# Mutating an antibody Fv against a Penicillium PiggyBac-derived domain protein

The site posed a mixed chemical problem: aromatic and aliphatic side chains, which need burial, lay among lysines, arginines, histidines and a glutamate, which need water or polar partners. It belonged to a PiggyBac transposable element-derived protein domain-containing protein from Penicillium, and the sequence used may represent a single domain.

Target: MEKKSTTDVFMSIPPEDALEIARGRKTNVYRSYPLPATVRRIWFYTTAPLQFIEYVVCISHNELESNTGAKQSTYGYNIHQVWMLKHPIYLHQAISRGILKAPPRKYCWATQSFLDSCPFYRQYPVRGPKEIVW

Starting Fv: VH: EVQLVQSGAEVKKPGSSVKVSCKASGGSQDVVLYSWVRQAPGQGLEWMGGILASFDITNYAQKFQGRVTITADESTSTAYMELSSLRSEDTAVYYCAREVLPERYFTSWGQGTLVTVSS VL: NFMLTQPHSVSESPGKTVTISCTRSSGNSDDYFVYWYQQRPGSAPTTVIYRNTQRPSGVPDRFSGSIDSSSNSASLTISGLKTEDEADYYCQSDDIKLDAGVFGGGTKLTVL

The two are predicted to dock like this:
Amino acid sequence: MEKKSTTDVFMSIPPEDALEIARGRKTNVYRSYPLPATVRRIWFYTTAPLQFIEYVVCISHNELESNTGAKQSTYGYNIHQVWMLKHPIYLHQAISRGILKAPPRKYCWATQSFLDSCPFYRQYPVRGPKEIVW
Amino acid sequence: EVQLVQSGAEVKKPGSSVKVSCKASGGSQDVVLYSWVRQAPGQGLEWMGGILASFDITNYAQKFQGRVTITADESTSTAYMELSSLRSEDTAVYYCAREVLPERYFTSWGQGTLVTVSS
Amino acid sequence: NFMLTQPHSVSESPGKTVTISCTRSSGNSDDYFVYWYQQRPGSAPTTVIYRNTQRPSGVPDRFSGSIDSSSNSASLTISGLKTEDEADYYCQSDDIKLDAGVFGGGTKLTVL
């Protein structure tokens, strides 16, 4: 029943960062933890005060930053395509529909049933190539 | 600020078609949605449909499905709405409205085009 | 399929505050964006509120929008009323099933 994707994850992001991504002013996302190498899309849960899923982005995995002297590595993901959902999915809707259990702490896998009902390529393209990039 | 200039008023007979144009000032690399909204005399606003111009993705209100065709010409920054099989109740002012993603609200409205359907 | 219900008219004196309601017949108003438009007589509409509470550039901060989930409604509040605010006001929200916008019937605001 709960078949999970291997390519699509949910991840939390502040509203201001989501908007900068949509405007093309921010083209990379950095985290202190790695995403699995199979991940190609991040569905952003935009945190308070908005509390909904509004953007899905297509990513490439960057190599680790080798020039840092810090003990902790930073994992970078280049955003090469941005899609805006035609209708944002509010947190309580996402929970009641089984899309999310709670706001993501790091990342969580999207279910295949969600992706079948809400494919990213049916949303509004905002940034990147006009054609679908899988 | 982008301005929208619509084509002039038209008088049409029942059963005919009308095509209204909406030209945006200034060329832009933005991702643009055009919507068409009409207003019958003394009545409220009614959304008819829209187009995501660069991708030729259309969406029509169910009431108008089959009678309305919305297109866009990126080279001239012009959106079009064609309504066929006109009836007297289609007499209205037809507005175009433009939104730029990701802001996603009507930042500009055209001046309106009166279409009068009479025998 | 849902409807948005607005009062037919409201009136208030200059300098006072008015609130125009927009009630959904079905669904949860917290789950949809609501937009507000002002239309002066003989003119095209203009957007005064988008995404529930946001003001376009150039719209005075005396215009504000809000959502009340307990009454399944949105509200447009105009404070410090001016005679130039006399207009028709429309709310709009999405219809998930039709992927299309739905307008309320409109509210005539008289400032007197």

Numbering ran sequentially along each chain. Binder residues carry a VH or VL label, and unlabelled residues belong to the target. All structures were computed, and each effect came from comparing predicted interfaces, with nothing measured.

## 1. VL Asp99→Tyr

VL Asp99, in CDR-L3, formed a salt bridge with Lys86 and a hydrogen bond to His87. The predicted verdict on tyrosine was strongly destabilizing for binding. The variant could not be placed reliably on the target, perhaps because a bulky neutral ring could not replace a compact carboxylate. Aspartate was retained.

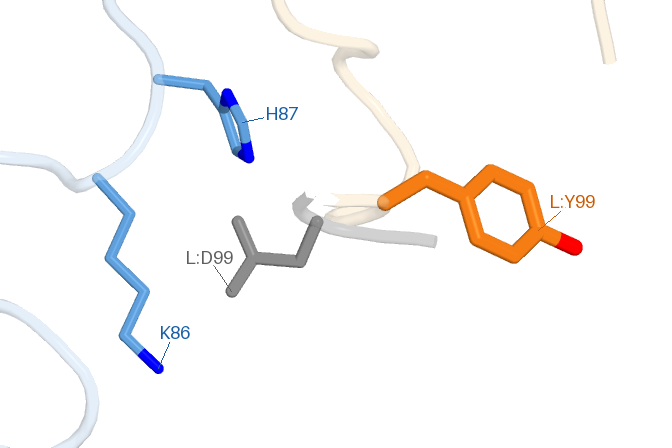
VL Asp99→Tyr laid onto the earlier pose, with the old side chain gray, the new one orange and target Lys86 and His87 blue. In every panel, a dashed line is a polar contact in that particular model; the text follows the consensus of the predictions, so the two can differ.

## 2. VH Ser54→Glu

VH Ser54, in CDR-H2, only grazed Lys130. Against the best design so far, the glutamate variant roughly tied on predicted affinity and was dropped. The new acid stayed marginal to Lys130, while framework VH Glu74 lost its salt bridge to that lysine. A nearby opposite charge did not guarantee an ion pair.

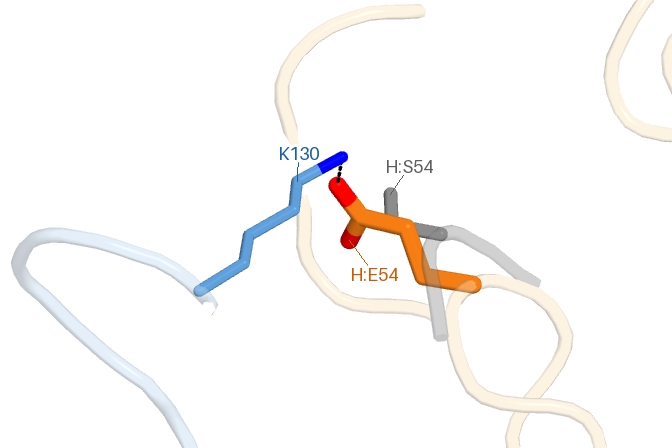
VH Ser54→Glu beside target Lys130.

## 3. VL Asp31→Glu

VL Asp31, in CDR-L1, lay against Tyr90, His92 and Gln93 and hydrogen-bonded to His92. Swapping in glutamate did not appreciably alter predicted binding, so aspartate stayed. The longer side chain left Tyr90 and moved its hydrogen bond to Gln93, apparently an even trade.

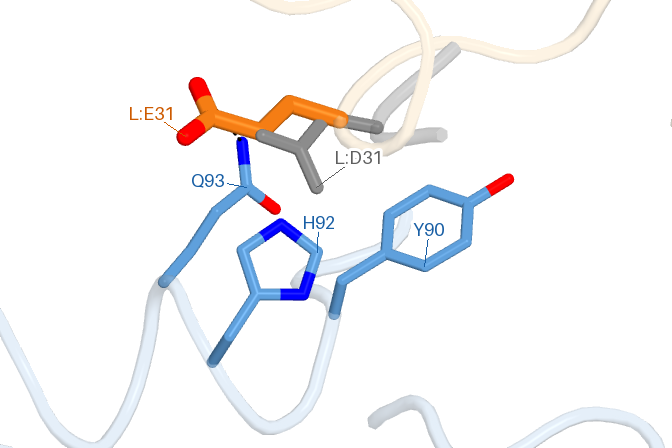
VL Asp31→Glu with target Tyr90, His92 and Gln93.

## 4. VH Phe55→Asp

VH Phe55, in CDR-H2, rested against Pro125 and Lys130. The aspartate variant was computed to be beneficial and became the best design so far. It kept both contacts and added a salt bridge to Lys130, while VH Glu74 lost its own bridge and VH Val31 drew back from Val126. A polar side chain may have suited this lysine-flanked spot better than an aromatic ring.

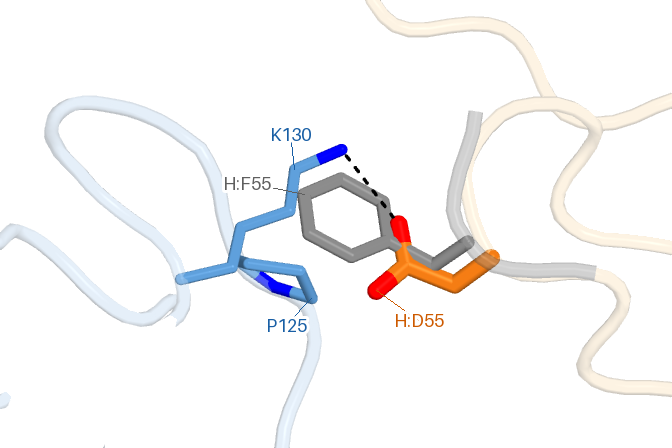
VH Phe55→Asp with target Pro125 and Lys130.

## 5. VL Asp30→Gly

VL Asp30, in CDR-L1, made only glancing contact with Tyr90. Predicted binding after the change to glycine remained comparable, and the mutation was not kept. Glycine was just as peripheral, suggesting that the acid had contributed little.

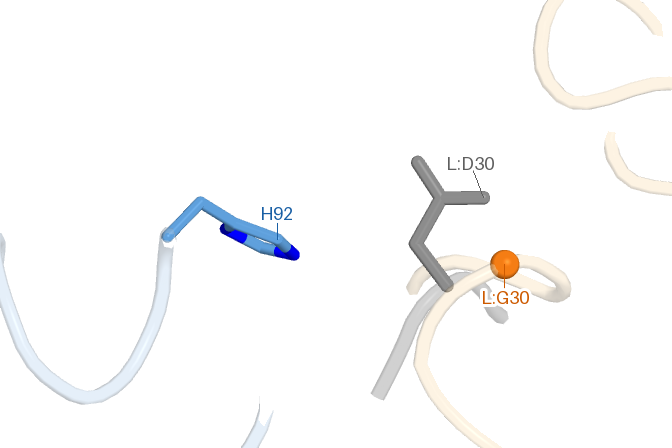
VL Asp30→Gly near target His92.

## 6. VH Pro102→Gly

VH Pro102, in CDR-H3, sat against Tyr55 and the helical residues Ala22 and Arg23. The binder bearing glycine was predicted to engage the target far less tightly than the best design so far, and was discarded. No dependable bound arrangement emerged. Losing the ring probably cost both nonpolar contact and backbone restraint.

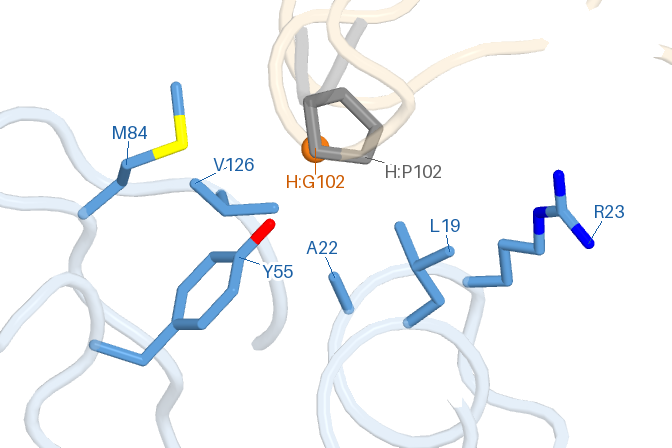
VH Pro102→Gly among target Leu19, Ala22, Arg23 and Tyr55.

## 7. VH Asp55→Lys

VH Asp55 contacted Pro125 and formed a salt bridge with Lys130. The modelled verdict on lysine was about neutral for binding, so aspartate remained. Lysine kept only the Pro125 contact, but VH Glu74 again paired with Lys130 and VH Val31 returned to Val126. These may have compensated, or the gain in step 4 may have owed more to removing phenylalanine than to adding negative charge.

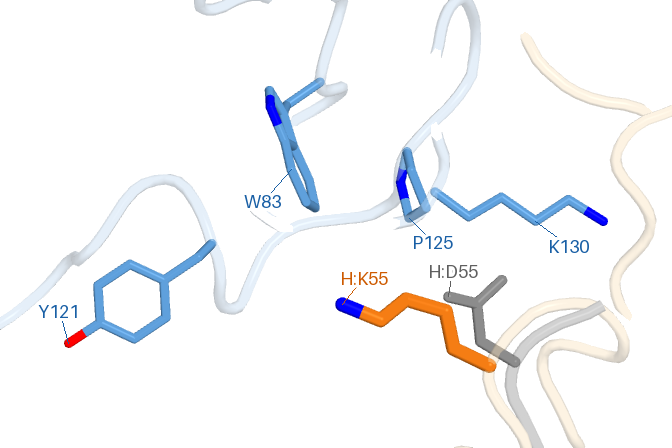
VH Asp55→Lys with target Trp83, Tyr121, Pro125 and Lys130.

## 8. VH Pro102→Val

Valine replaced the proline that met Ala22, Arg23 and Tyr55. Against the best design so far, the variant lost heavily on predicted affinity and was rejected. Valine touched Ala22 and Val126, and salt bridges appeared from VH Asp30 to Arg127 and from VH Arg104 to Glu54. However, VH Leu33 left Tyr124, VH Leu101 left Val126, and VH Arg104 lost its hydrogen bond to the Lys86 backbone. Similar nonpolar bulk apparently could not substitute for proline's geometry.

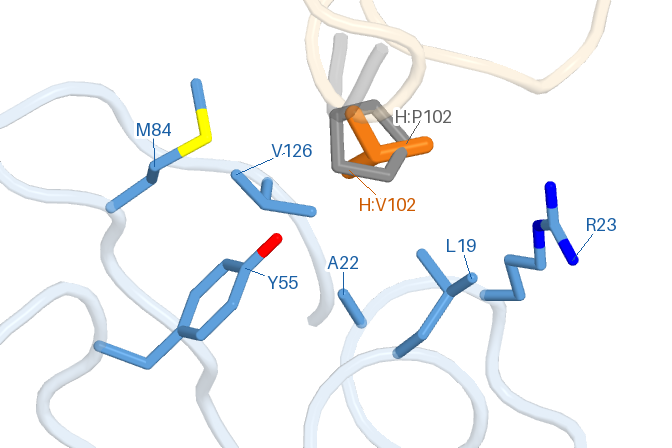
VH Pro102→Val among target Ala22, Arg23, Tyr55 and Val126.

## 9. VL Arg51→His

VL Arg51, in CDR-L2, formed a salt bridge with Glu54. Swapping in histidine impaired predicted binding, so arginine stayed. Histidine made no persistent target contact, and VL Ile96 loosened from His87. Shorter and mostly uncharged at neutral pH, histidine was probably a poor partner for the glutamate.

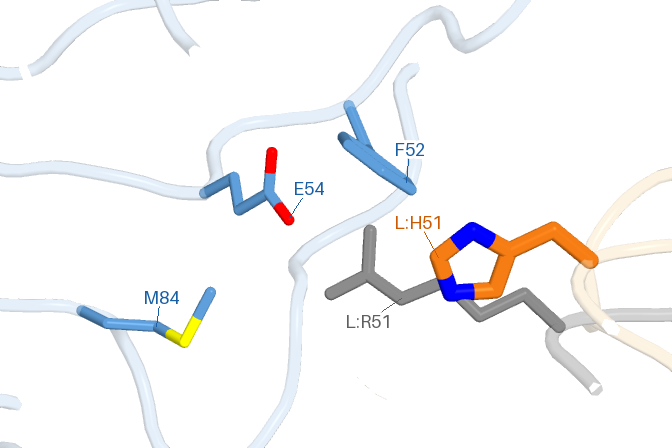
VL Arg51→His with target Phe52, Glu54 and Met84.

## 10. VH Leu52→Trp

VH Leu52, in CDR-H2, nestled against Tyr124 and Pro125. The tryptophan variant was computed to be severely detrimental and was set aside. The indole retained only Tyr124, while VH Leu33 lost that tyrosine and VH Asp55 parted from Lys130. The larger ring likely crowded its neighbours off this strand.

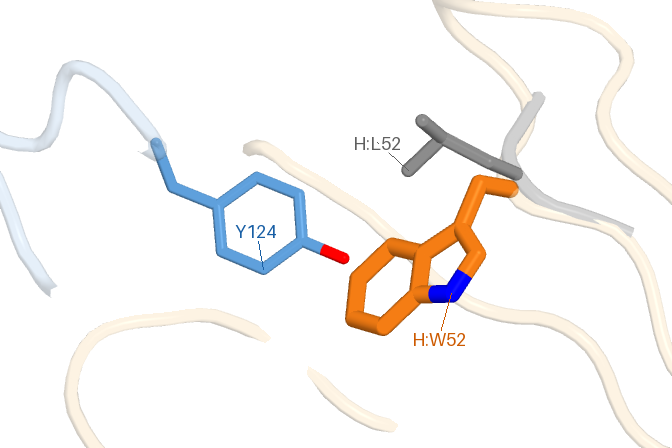
VH Leu52→Trp at target Tyr124, with the old binder laid onto the new pose.

## 11. VL Asp94→Gly

VL Asp94, in CDR-L3, leaned on His87. Predicted binding deteriorated with glycine, which was not adopted. Glycine had no lasting contact with the target, so the cost plausibly came from losing His87 or from a more flexible loop.

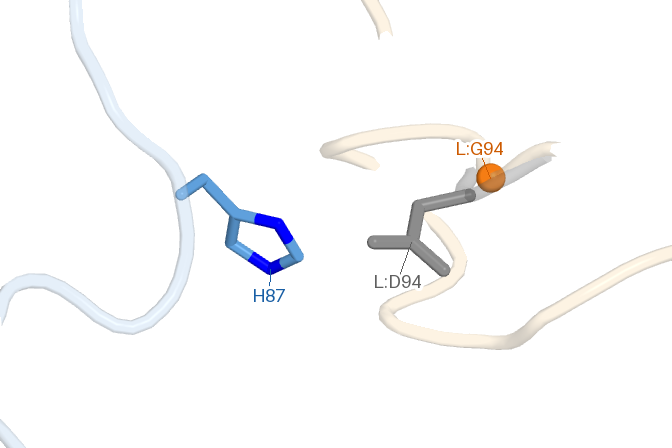
VL Asp94→Gly beside target His87.

## 12. VL Asp99→Ile

By this step, VL Asp99 lay against His87 and hydrogen-bonded to it. The binder bearing isoleucine was expected to engage the target much less tightly than the best design so far, and was dropped. As with tyrosine, its placement was uncertain. Together, the substitutions suggested a need for a small polar or acidic side chain.

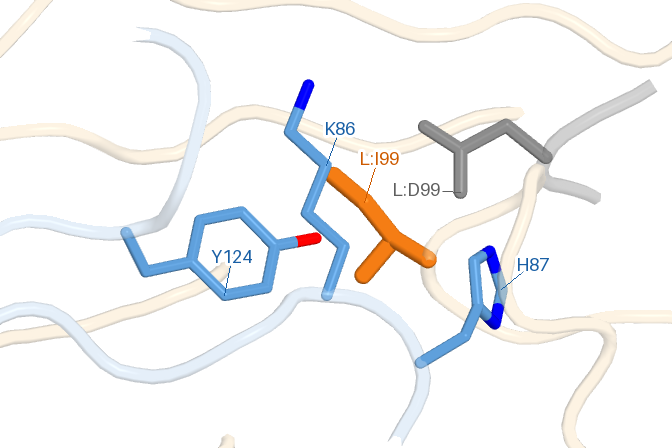
VL Asp99→Ile laid onto the earlier pose, with target Lys86, His87 and Tyr124.

## 13. VH Val31→Pro

VH Val31, in CDR-H1, now only brushed Pro125 and Val126. The predicted verdict on proline was stabilizing for binding, and the mutation was carried forward alongside VH Asp55. Proline settled against Val126, VH Asp30 gained a salt bridge with Arg127, and VH Ile57 reached Pro125. In exchange, VH Leu101 lost Val126, VH Pro102 lost Tyr55, and VH Arg104 lost Tyr124. Proline may have held CDR-H1 in a shape that suited the target strand.

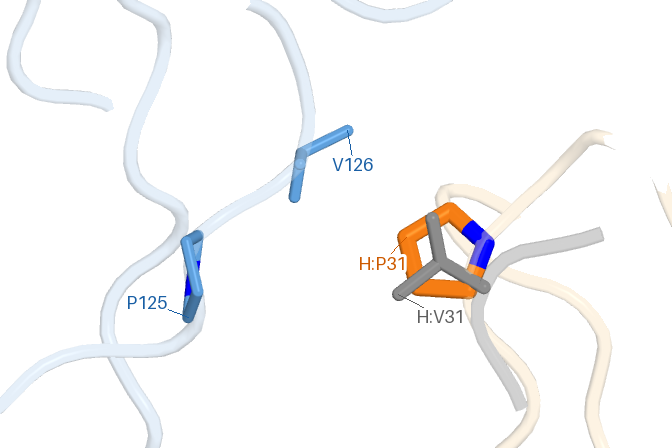
VH Val31→Pro with target Pro125 and Val126.

## 14. VH Pro102→Leu

VH Pro102 now contacted Leu19, Ala22 and Arg23. Against the best design so far, the leucine variant lost by a wide margin on predicted affinity and was rejected. The binder shifted, with leucine touching Ala22, Arg23, Tyr55 and Val126. VH Arg104 gained polar bonds to Glu54 and Tyr55, but VH Leu33 and VH Ile57 came away from the Tyr124 region. Local gains seemed to cost the fit elsewhere.

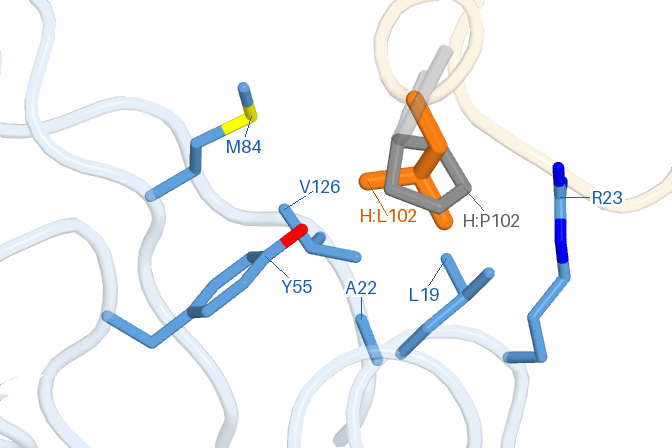
VH Pro102→Leu among target Leu19, Ala22, Arg23, Tyr55 and Val126.

## 15. VL Ile96→Pro

VL Ile96, in CDR-L3, skimmed His87, Gln93 and Arg97. Swapping in proline left predicted binding essentially unaltered, and isoleucine stayed. Proline only grazed Gln93, so there was probably little at stake here.

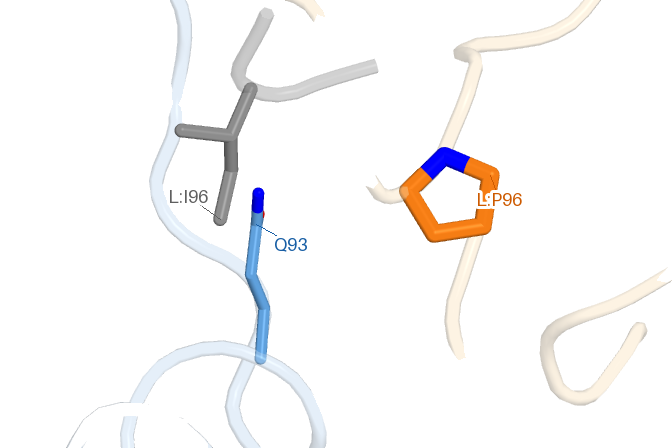
VL Ile96→Pro near target Gln93, with the old binder laid onto the new pose.

## 16. VL Asp30→Gly

This mutation recurred in the newer design, where VL Asp30 had no consistent target contact. It was computed to be inconsequential and was not kept. Glycine also stayed clear of the target. VL Phe33 gained contact with Tyr90 and VL Asp94 a hydrogen bond to it, without evident benefit.

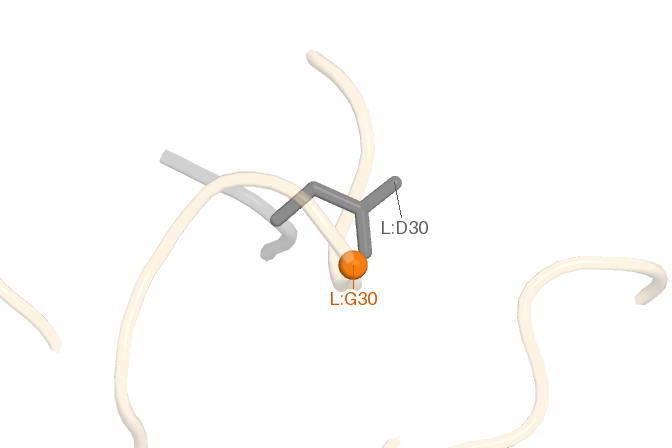
VL Asp30→Gly, with no target residue close enough to be drawn.

## 17. VH Pro102→Arg

Arginine replaced the proline lying against Leu19, Ala22 and Arg23. Predicted binding deteriorated sharply, and proline was retained. No trustworthy complex was obtained. Repulsion from Arg23 may have contributed, but the uncharged replacements had also fared badly, pointing to loss of the ring as the likely common cause.

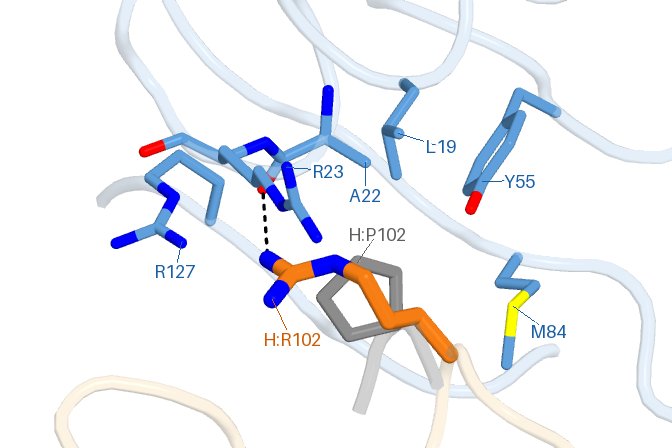
VH Pro102→Arg among target Leu19, Ala22, Arg23 and Arg127.

## What the target wanted from a binder

The best design overall was VH Val31→Pro/VH Phe55→Asp. It was predicted to bind far better than the starting Fv, with moderate confidence in the modelled interface.

Final Fv: VH: EVQLVQSGAEVKKPGSSVKVSCKASGGSQDPVLYSWVRQAPGQGLEWMGGILASDDITNYAQKFQGRVTITADESTSTAYMELSSLRSEDTAVYYCAREVLPERYFTSWGQGTLVTVSS VL: NFMLTQPHSVSESPGKTVTISCTRSSGNSDDYFVYWYQQRPGSAPTTVIYRNTQRPSGVPDRFSGSIDSSSNSASLTISGLKTEDEADYYCQSDDIKLDAGVFGGGTKLTVL

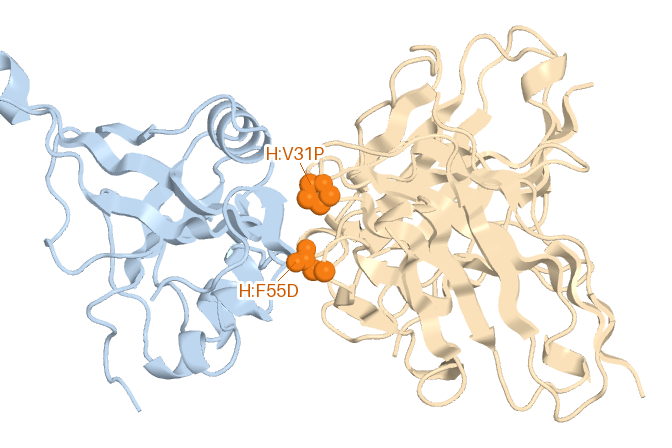
The final complex, with the target pale blue, the binder pale orange and the side chains that differ from the start as orange spheres.

Along the strand from Tyr124 to Val126, the predictions favored modestly sized nonpolar side chains: VH Pro31 and VH Leu52, accompanied by VH Leu33, VH Ile57 and VH Leu101. At VH position 55 they favored aspartate over phenylalanine, though lysine served about as well. Against the helix bearing Ala22, they strongly favored VH Pro102 over every replacement tried.

On the light chain, they favored the long, positive VL Arg51 opposite Glu54, and the short acids VL Asp94 and VL Asp99 near His87, although neither acid kept a steady contact in the final model. VH Asp30 and VH Glu103 paired with Arg127 and Arg23, and VL Tyr32 and VL Phe33 met Tyr90 and Phe52, but none of these was varied.

The substitutions tried at VH position 54 and VL positions 30, 31 and 96 mattered little. The changes to avoid, by these predictions, were replacing the CDR-H3 proline, putting a large ring at VH position 52, breaking the ion pair with Glu54, and trading the CDR-L3 aspartates for glycine or hydrophobic bulk.